Researcher: The target is a ketopantoate reductase family protein from Actinomycetes, possibly just one domain: MGPATRLLPLLNGMAHIDALEQAFPRQVLGGIVKIVATLDDDATVVQMTPLCSLTVGGMHSGAVPEEIARALDVDGIALEVTDSIPSRLWEKWAFIAAAGVITCLFRGTIGDILAAGGEATIVEAIDECERIAAAAGHTVTEAGHAQSLALLTEAGSAFTSSLYRDLHHGDPVEAEHIIGDLAARAADLQVPTPLLDAALLQLRTHHQARLRTQEASEGKATA

The starting minibinder has 63 residues: VKWRFSSEDFVAFEIKAEDGDDPLVIIIPDESAEPIRKLEEEEEEDPKEFIKFLILSSARHFI

Backbone model:
């Protein structure tokens, strides 16, 4: 792997990108994958080409080498090259965090939370997470905000975050790289985030309860 | 190549360039990599088809 090599992490969270940039200065690209069409039950594409989109850009310089852009321009994937990938990643992170906060705190689908009168609280969760992005220098666009609002205030929506689904099943929840890192950055930036903090406390409480239950079961064999 | 960060494992895939250097490394979560490891054992693949498969495999993880 040489100095002309570029690394493209297709991962959730920002801390992985920070670690890679520290190890490989000016070699890290950012990437966002979104599904544009869903395969049906028999794996047949019903509507569209491309099947999904990839947005890519340089984390440090904003430039994607033309050779790499050509390699990524594959059939069935809509490629967008942007000079604003860090801001696009913050926009994605803000959405994922807001969705996680709301569905974990209130333990339901977006539709059920709305029917229970939760719209103002959903809007505040979106605004909290977007204020962190803005304080970090990555103000969410009007279009990005509108998309987050549309997805998280859709009446009757069956949407839940993967964090909530794990919490609901009593499984381990990967909260620290999505919610924990964002909350730590909010504290460093002096952004008040009471909903994010409450959700993080709940997820950490779940983790502690799982450890206690697991230790009690294992401890019986050695006592 | 596996990389660990927090409690997750990651796999790096080097994409060979025509002129000898590996210009691109794509990194996905380890659990998304299982179908790709099977593919590499069974047949040689065109670089663009391999890149497409990596991108689509990562998209399944984010749902």
């Amino acid at each position: 792997m040489g100095p002309a090599t570029r690394l493209l992490p297709l991962l959730n969270g920002m801390a992985h990108i920070d670690a890679l940039e520290q190890a490989f200065p000016r070699q890290v690209l950012g990437g966002i994958v979104k599904i544009v069409a869903t395969l049906d039950d028999d794996a047949t594409v019903v509507q569209m080409t491309p099947l999904c989109s990839l947005t890519v850009g340089g984390m440090h310089s904003g430039a994607v080498p033309e050779e790499i852009a050509r390699a990524l321009d594959v059939d069935g994937i809509a490629l967008e090259v942007t000079d604003s990938i860090p801001s696009r990643l913050w926009e994605k992170w803000a959405f994922i965090a807001a969705a996680g906060v709301i569905t974990c705190l209130f333990r339901g689908t977006i539709g059920d939370i709305l029917a229970a009168g939760g719209e103002a609280t959903i809007v505040e969760a979106i605004d909290e997470c977007e204020r962190i992005a803005a304080a970090a220098g990555h103000t969410v666009t009007e279009a990005g905000h509108a998309q987050s609002l549309a997805l998280l205030t859709e009446a009757g929506s069956a949407f839940t975050s993967s964090l909530y689904r794990d919490l609901h099943h009593g499984d381990p929840v990967e909260a620290e790289h999505i919610i924990g890192d964002l909350a730590a950055r909010a504290a460093d930036l002096q952004v008040p985030t009471p909903l994010l903090d409450a959700a993080l406390l709940q997820l950490r409480t779940h983790h502690q309860a799982r450890l206690r239950t697991q230790e009690a079961s294992e401890g019986k064999a050695t006592a | 190549v596996k990389w660990r960060f927090s409690s997750e494992d990651f796999v790096a895939f080097e994409i060979k360039a025509e002129d000898g250097d590996d210009p691109l490394v794509i990194i996905i979560p380890d659990e998304s990599a299982e179908p790709i490891r099977k593919l590499e054992e069974e047949e040689e693949e065109d670089p663009k088809e391999f890149i497409k498969f990596l991108i689509l495999s990562s998209a399944r993880h984010f749902i």

Where does it sit?

Modeller: Its second strand pairs with the target strand running from Arg6, while its second helix covers a largely hydrophobic patch including target Val33, Leu54, Ala71, Val74 and Ile77. All structures and effects of substitutions here are inferred by computation, not measured.

Researcher: What do binder substitutions Glu8 to Leu and Phe10 to Trp do to binding?

Modeller: Nothing notable is predicted, so the start remains the current lead. Leu8 replaces a like-charge approach to target Glu174 with contact to His177. Trp10 keeps target Leu11 and His16 and adds Leu20. The contacts don't explain why this brings no gain.

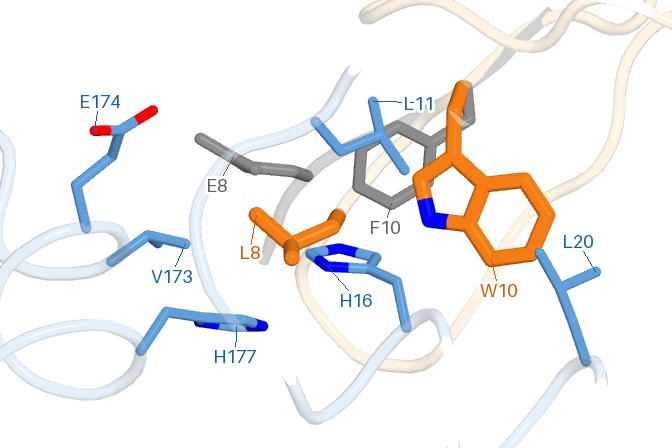
Binder Glu8 to Leu and Phe10 to Trp, with old side chains gray, new ones orange, and target residues including Leu11, His16 and His177 blue. Here and below, any dashes link polar atoms that lie close in one sampled model; the discussion ignores those that don't recur across predictions.

Researcher: Characterise the outcome of Phe10 to Gln with Lys52 to Leu.

Modeller: Impaired binding is predicted, with no reliable placement of the binder. Phe10 lay against target Leu11 and His16, while Lys52 touched target Val74 and hydrogen-bonded to the Asp75 backbone. Glutamine is a polar replacement for a ring, and a leucine side chain cannot donate that bond. Either could matter.

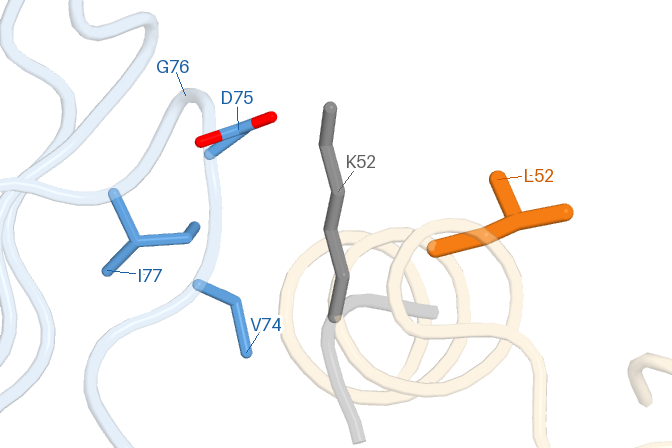
Lys52 to Leu, laid onto the earlier pose, beside target Val74 and Asp75.

Researcher: Is the binder improved by Ser7 to Gln and Ile51 to Arg?

Modeller: It appears not; predicted binding worsens. Position 7 makes no steady contact either way. Arg51 gives up isoleucine's contacts with target Ala71 and Val74 and hydrogen-bonds to the backbone of target Pro50 and Gly76. The binder shifts, loosening its strand contacts, which suggests this spot prefers a compact hydrophobic residue.

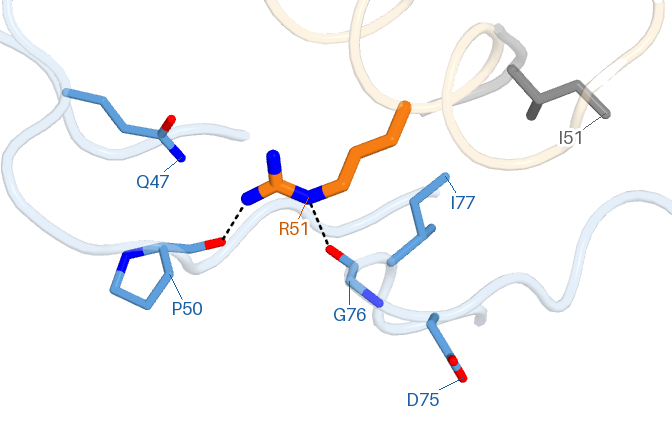
Ile51 to Arg near target Pro50, Gly76 and Ile77, with the old binder laid onto the new pose.

Researcher: What about Ser7 to Arg, Lys48 to Met, Ser58 to Tyr and Ile63 to Gln?

Modeller: They weaken predicted binding. Met48 still touches target Val74, but loses Ala71 and lysine's hydrogen bonds to the Arg70 and Asp73 backbone. Tyr58 adds target Val33, while positions 7 and 63 make little or no contact. The lost bonds are a plausible cause, though not an isolated one.

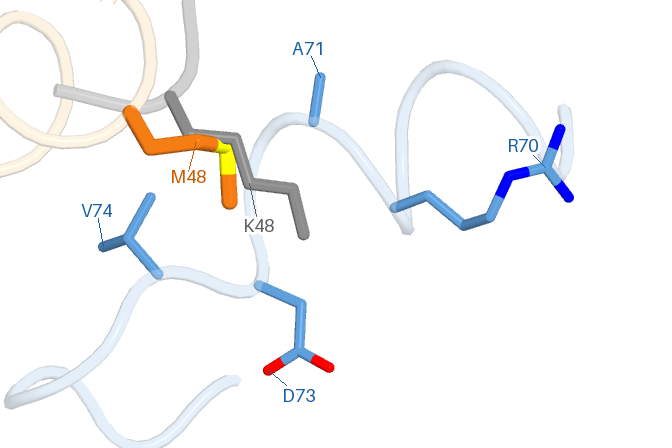
Lys48 to Met beside target Arg70, Ala71, Asp73 and Val74.

Researcher: Characterise the combination of Glu8 to Arg, Asp22 to Asn, Ile28 to Val and Ile55 to Lys.

Modeller: Predicted binding is severely impaired, and no dependable pose emerges. Ile55 nestled among target Val33, Leu54 and Ile77, where burying a charge should be costly. That makes lysine my main suspect, although the other substitutions may contribute.

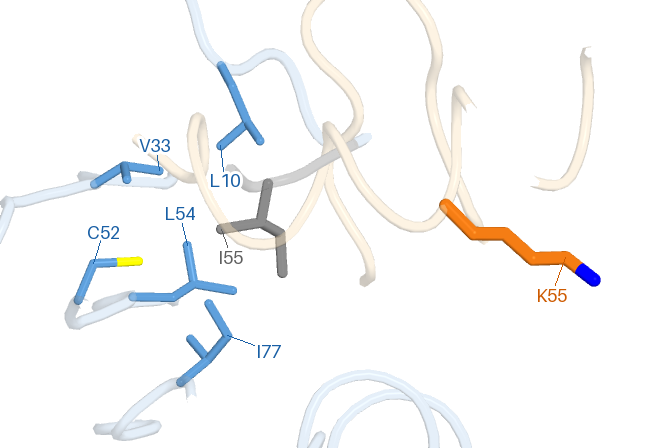
Ile55 to Lys, laid onto the earlier pose, among target Val33, Leu54 and Ile77.

Researcher: Do Leu24 to Tyr and Ile26 to Asn improve the binder?

Modeller: It appears not; the prediction is far worse and leaves the binder's position uncertain. Leu24 rested against target Leu72, and Ile26 grazed target Leu8 and Leu10. Tyrosine may be too bulky, or asparagine, polar and a poor strand former, may unsettle the pairing.

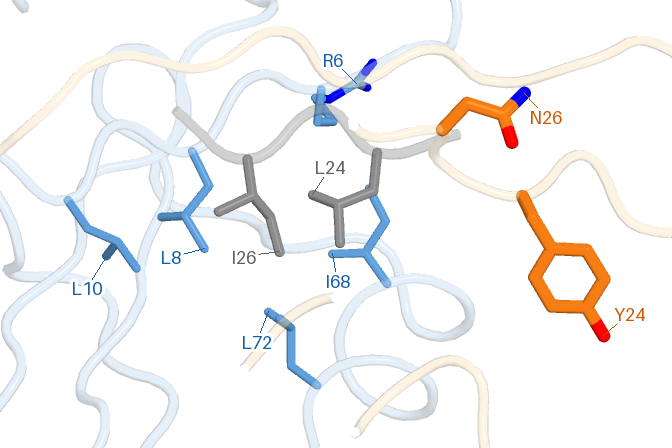
Leu24 to Tyr and Ile26 to Asn, laid onto the earlier pose, near target Leu8, Leu10 and Leu72.

Researcher: What do Ile28 to Lys and Lys52 to Arg do?

Modeller: They weaken modelled binding. Arg52 preserves lysine's contacts with target Val74 and Asp75. Lys28, like isoleucine, only brushes target Leu10 and Leu11, but neighbouring binder Ile27 loses target Pro9. The new charge may disturb the strand beside those leucines.

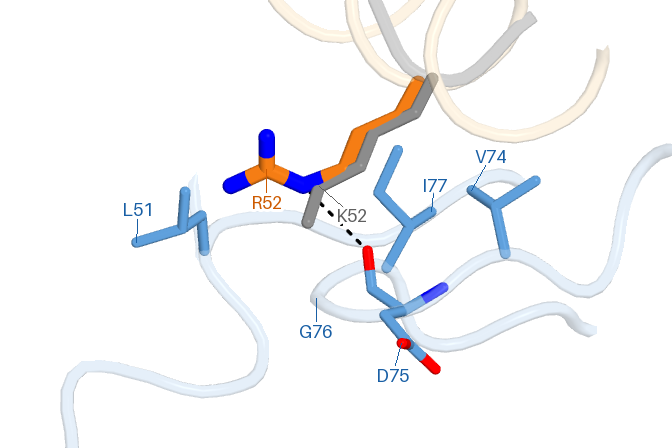
Lys52 to Arg beside target Val74, Asp75 and Ile77.

Researcher: Characterise the outcome of Leu24 to Ile with Phe62 to Asn.

Modeller: Improved binding is predicted, and this design becomes the current lead. Ile24 keeps target Leu72 and adds Leu8 and Ile68, while position 62 stays marginal. Binder Ala17 and Asp22 gain contacts, though Phe10 and Ile27 lose some. Isoleucine's branched shape favors strands and may fit this patch better, but Asn62 could share the credit.

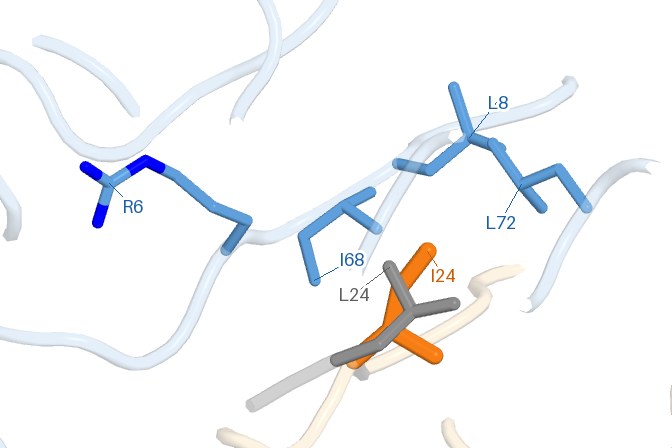
Leu24 to Ile among target Leu8, Ile68 and Leu72.

Researcher: Is that lead improved by Asp22 to Met and Ile63 to Lys?

Modeller: It appears not; the prediction hardly changes, so the lead stays. Met22 removes a like-charge pairing with target Glu67 and adds contacts there and at Pro65. Lys63 gives up isoleucine's contacts with target Phe95 and Phe159. Gains and losses may cancel, or neither position may matter much.

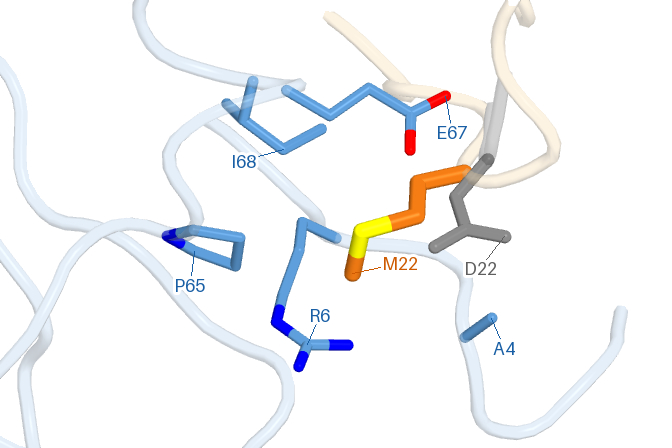
Asp22 to Met near target Ala4, Pro65 and Glu67.

Researcher: What do Asp22 to Lys and Ile24 to Glu do to binding?

Modeller: They greatly weaken it in the prediction. Lys22 forms a salt bridge with target Glu67, but Glu24 loses the contacts with target Leu8, Ile68 and Leu72. The binder shifts, and its Pro23 loses the backbone bond to target Arg6. The salt bridge seemingly cannot make up for putting a charge at that hydrophobic spot.

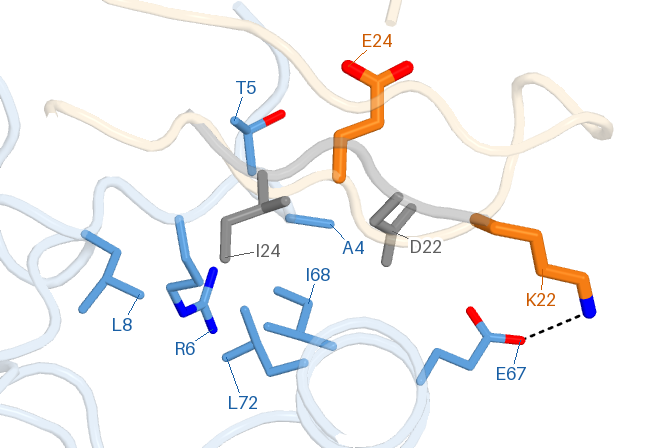
Asp22 to Lys and Ile24 to Glu near target Arg6, Glu67, Ile68 and Leu72.

Researcher: Characterise the outcome of Ser58 to Val with Ile63 to Gln.

Modeller: Predicted binding improves, making this the current lead. Val58 keeps target Leu10 and adds Val33, while Gln63 leaves target Phe95 and Phe159 and merely skims Ile35. A small nonpolar side chain at 58 plausibly helps. Tyrosine reached the same residues in a poorer design, though, so contact alone guarantees nothing.

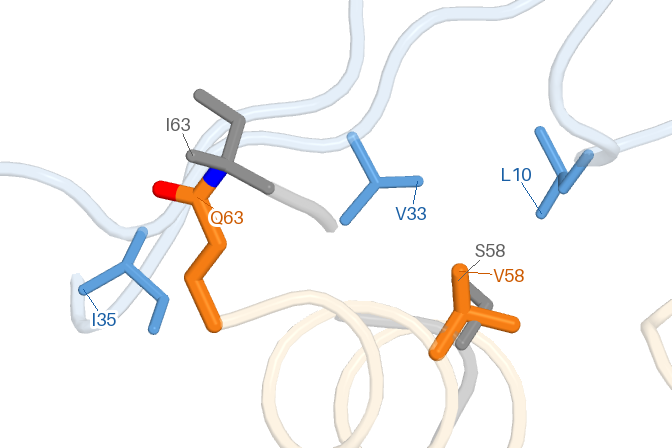
Ser58 to Val and Ile63 to Gln near target Leu10, Val33 and Ile35, with the old binder laid onto the new pose.

Researcher: Is it improved by Asp21 to Arg, Pro23 to Gly, Ile24 to Leu and Val58 to Thr?

Modeller: It appears not; modelled binding worsens. Arg21 loses touch with target Glu67, and Gly23 keeps its backbone bond but loses target Thr5. Leu24 no longer reaches target Leu8. Thr58, with a hydroxyl replacing a methyl, loses target Val33 and only grazes Leu10. Each sheds contact, so blame cannot be assigned.

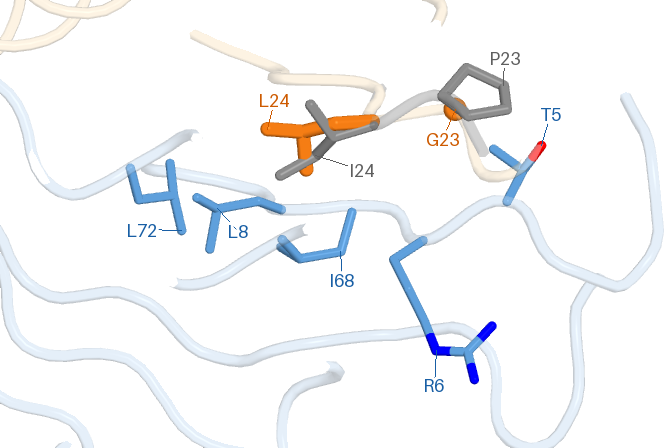
Pro23 to Gly and Ile24 to Leu near target Thr5, Leu8, Ile68 and Leu72.

Researcher: What do Ile26 to Tyr and Lys52 to Glu do?

Modeller: Predicted binding holds steady, and the lead is unchanged. Tyr26 sits more fully against target Leu8 and Leu72. Glu52 still touches target Asp75 and Ile77 but loses Val74 and the backbone hydrogen bond. These may offset each other; either way, a positive charge at 52 seems dispensable here.

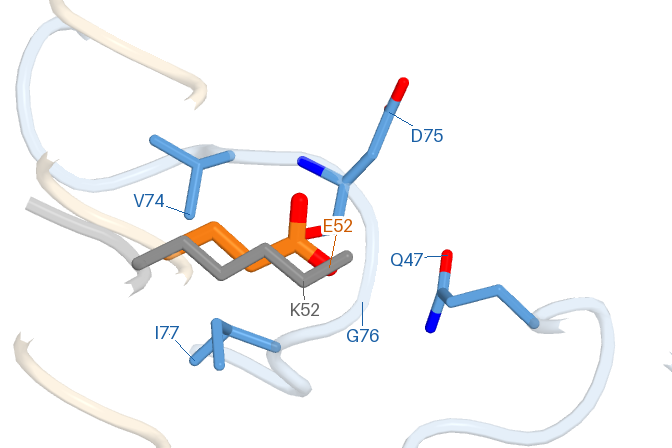
Lys52 to Glu beside target Val74, Asp75 and Ile77.

Researcher: Characterise Val1 to Met, Val25 to Ile, Glu43 to Leu and Lys52 to Arg together.

Modeller: Improved binding is predicted, and this becomes the current lead. Ile25 retains its backbone bonds to target Arg6 and Leu8 and its contact with Leu7, and now also reaches target Met1 and Thr5. Arg52 keeps target Val74 and the Asp75 bond but loses Ile77. Binder positions 1 and 43 make no steady contact. Ile25's extra reach is a likely but unproven explanation.

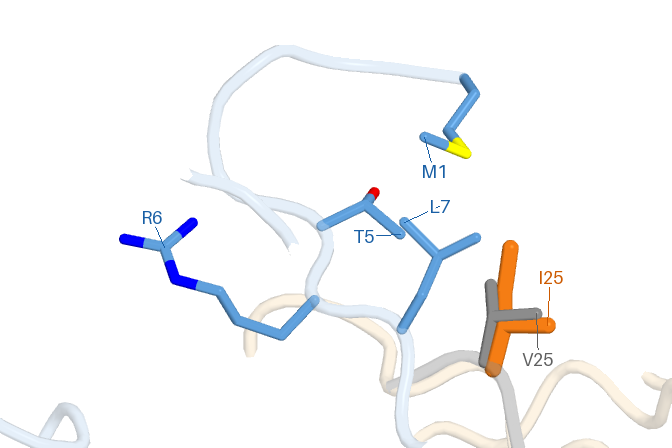
Val25 to Ile beside target Met1, Thr5, Arg6 and Leu7.

Researcher: Is the binder improved by Asp30 to Ala and Leu54 to Ile?

Modeller: It appears not; predicted binding is about the same, and the lead stands. Neither position touches the target steadily before or after, and contacts elsewhere change only a little.

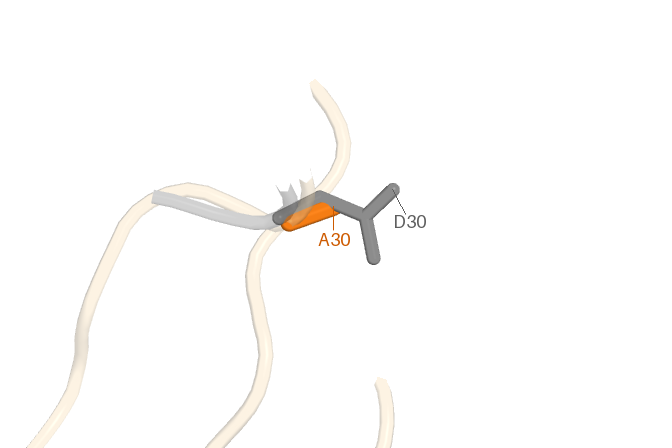
Asp30 to Ala, with no target residue close enough to be drawn.

Researcher: Which design is best overall?

Modeller: The one carrying Met1, Ile24, Ile25, Leu43, Arg52, Val58, Asn62 and Gln63. It is predicted to bind far better than the start, with a confidently modelled interface.

Its sequence is: MKWRFSSEDFVAFEIKAEDGDDPIIIIIPDESAEPIRKLEEELEEDPKEFIRFLILSVARHNQ

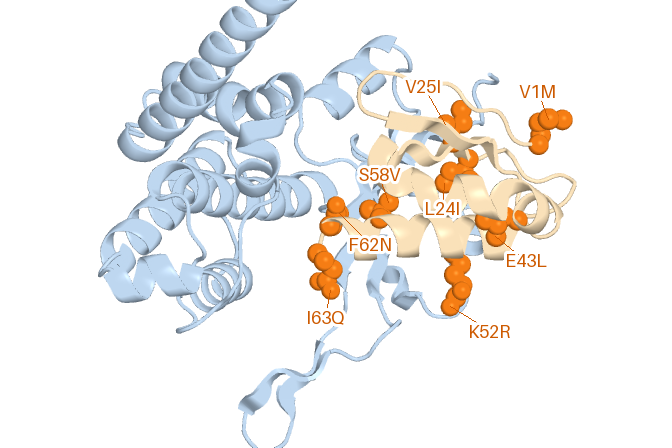
The final complex, with the target pale blue, the binder pale orange and side chains that differ from the start as orange spheres.

Researcher: What does this target want from a binder?

Modeller: The predictions favor a strand whose backbone, at binder positions 23, 25 and 27, pairs with target Arg6, Leu8 and Leu10. Isoleucine suits 24, facing target Leu8, Ile68 and Leu72, and also 25 and 27. On the helix, they favor hydrophobic Ile51 and Ile55, small nonpolar Val58, and Lys48 bonding to the backbone of target Arg70 and Asp73. Lysine or arginine at 52 can bond to target Asp75's backbone, though that seems less essential.

They disfavor designs with charges at 24, 28, 51 or 55, tyrosine at 24 or 58, or asparagine at 26, although each came with other substitutions. Avoid trading hydrophobic fit for a salt bridge or hydrogen bond, as neither exchange pays off in these predictions.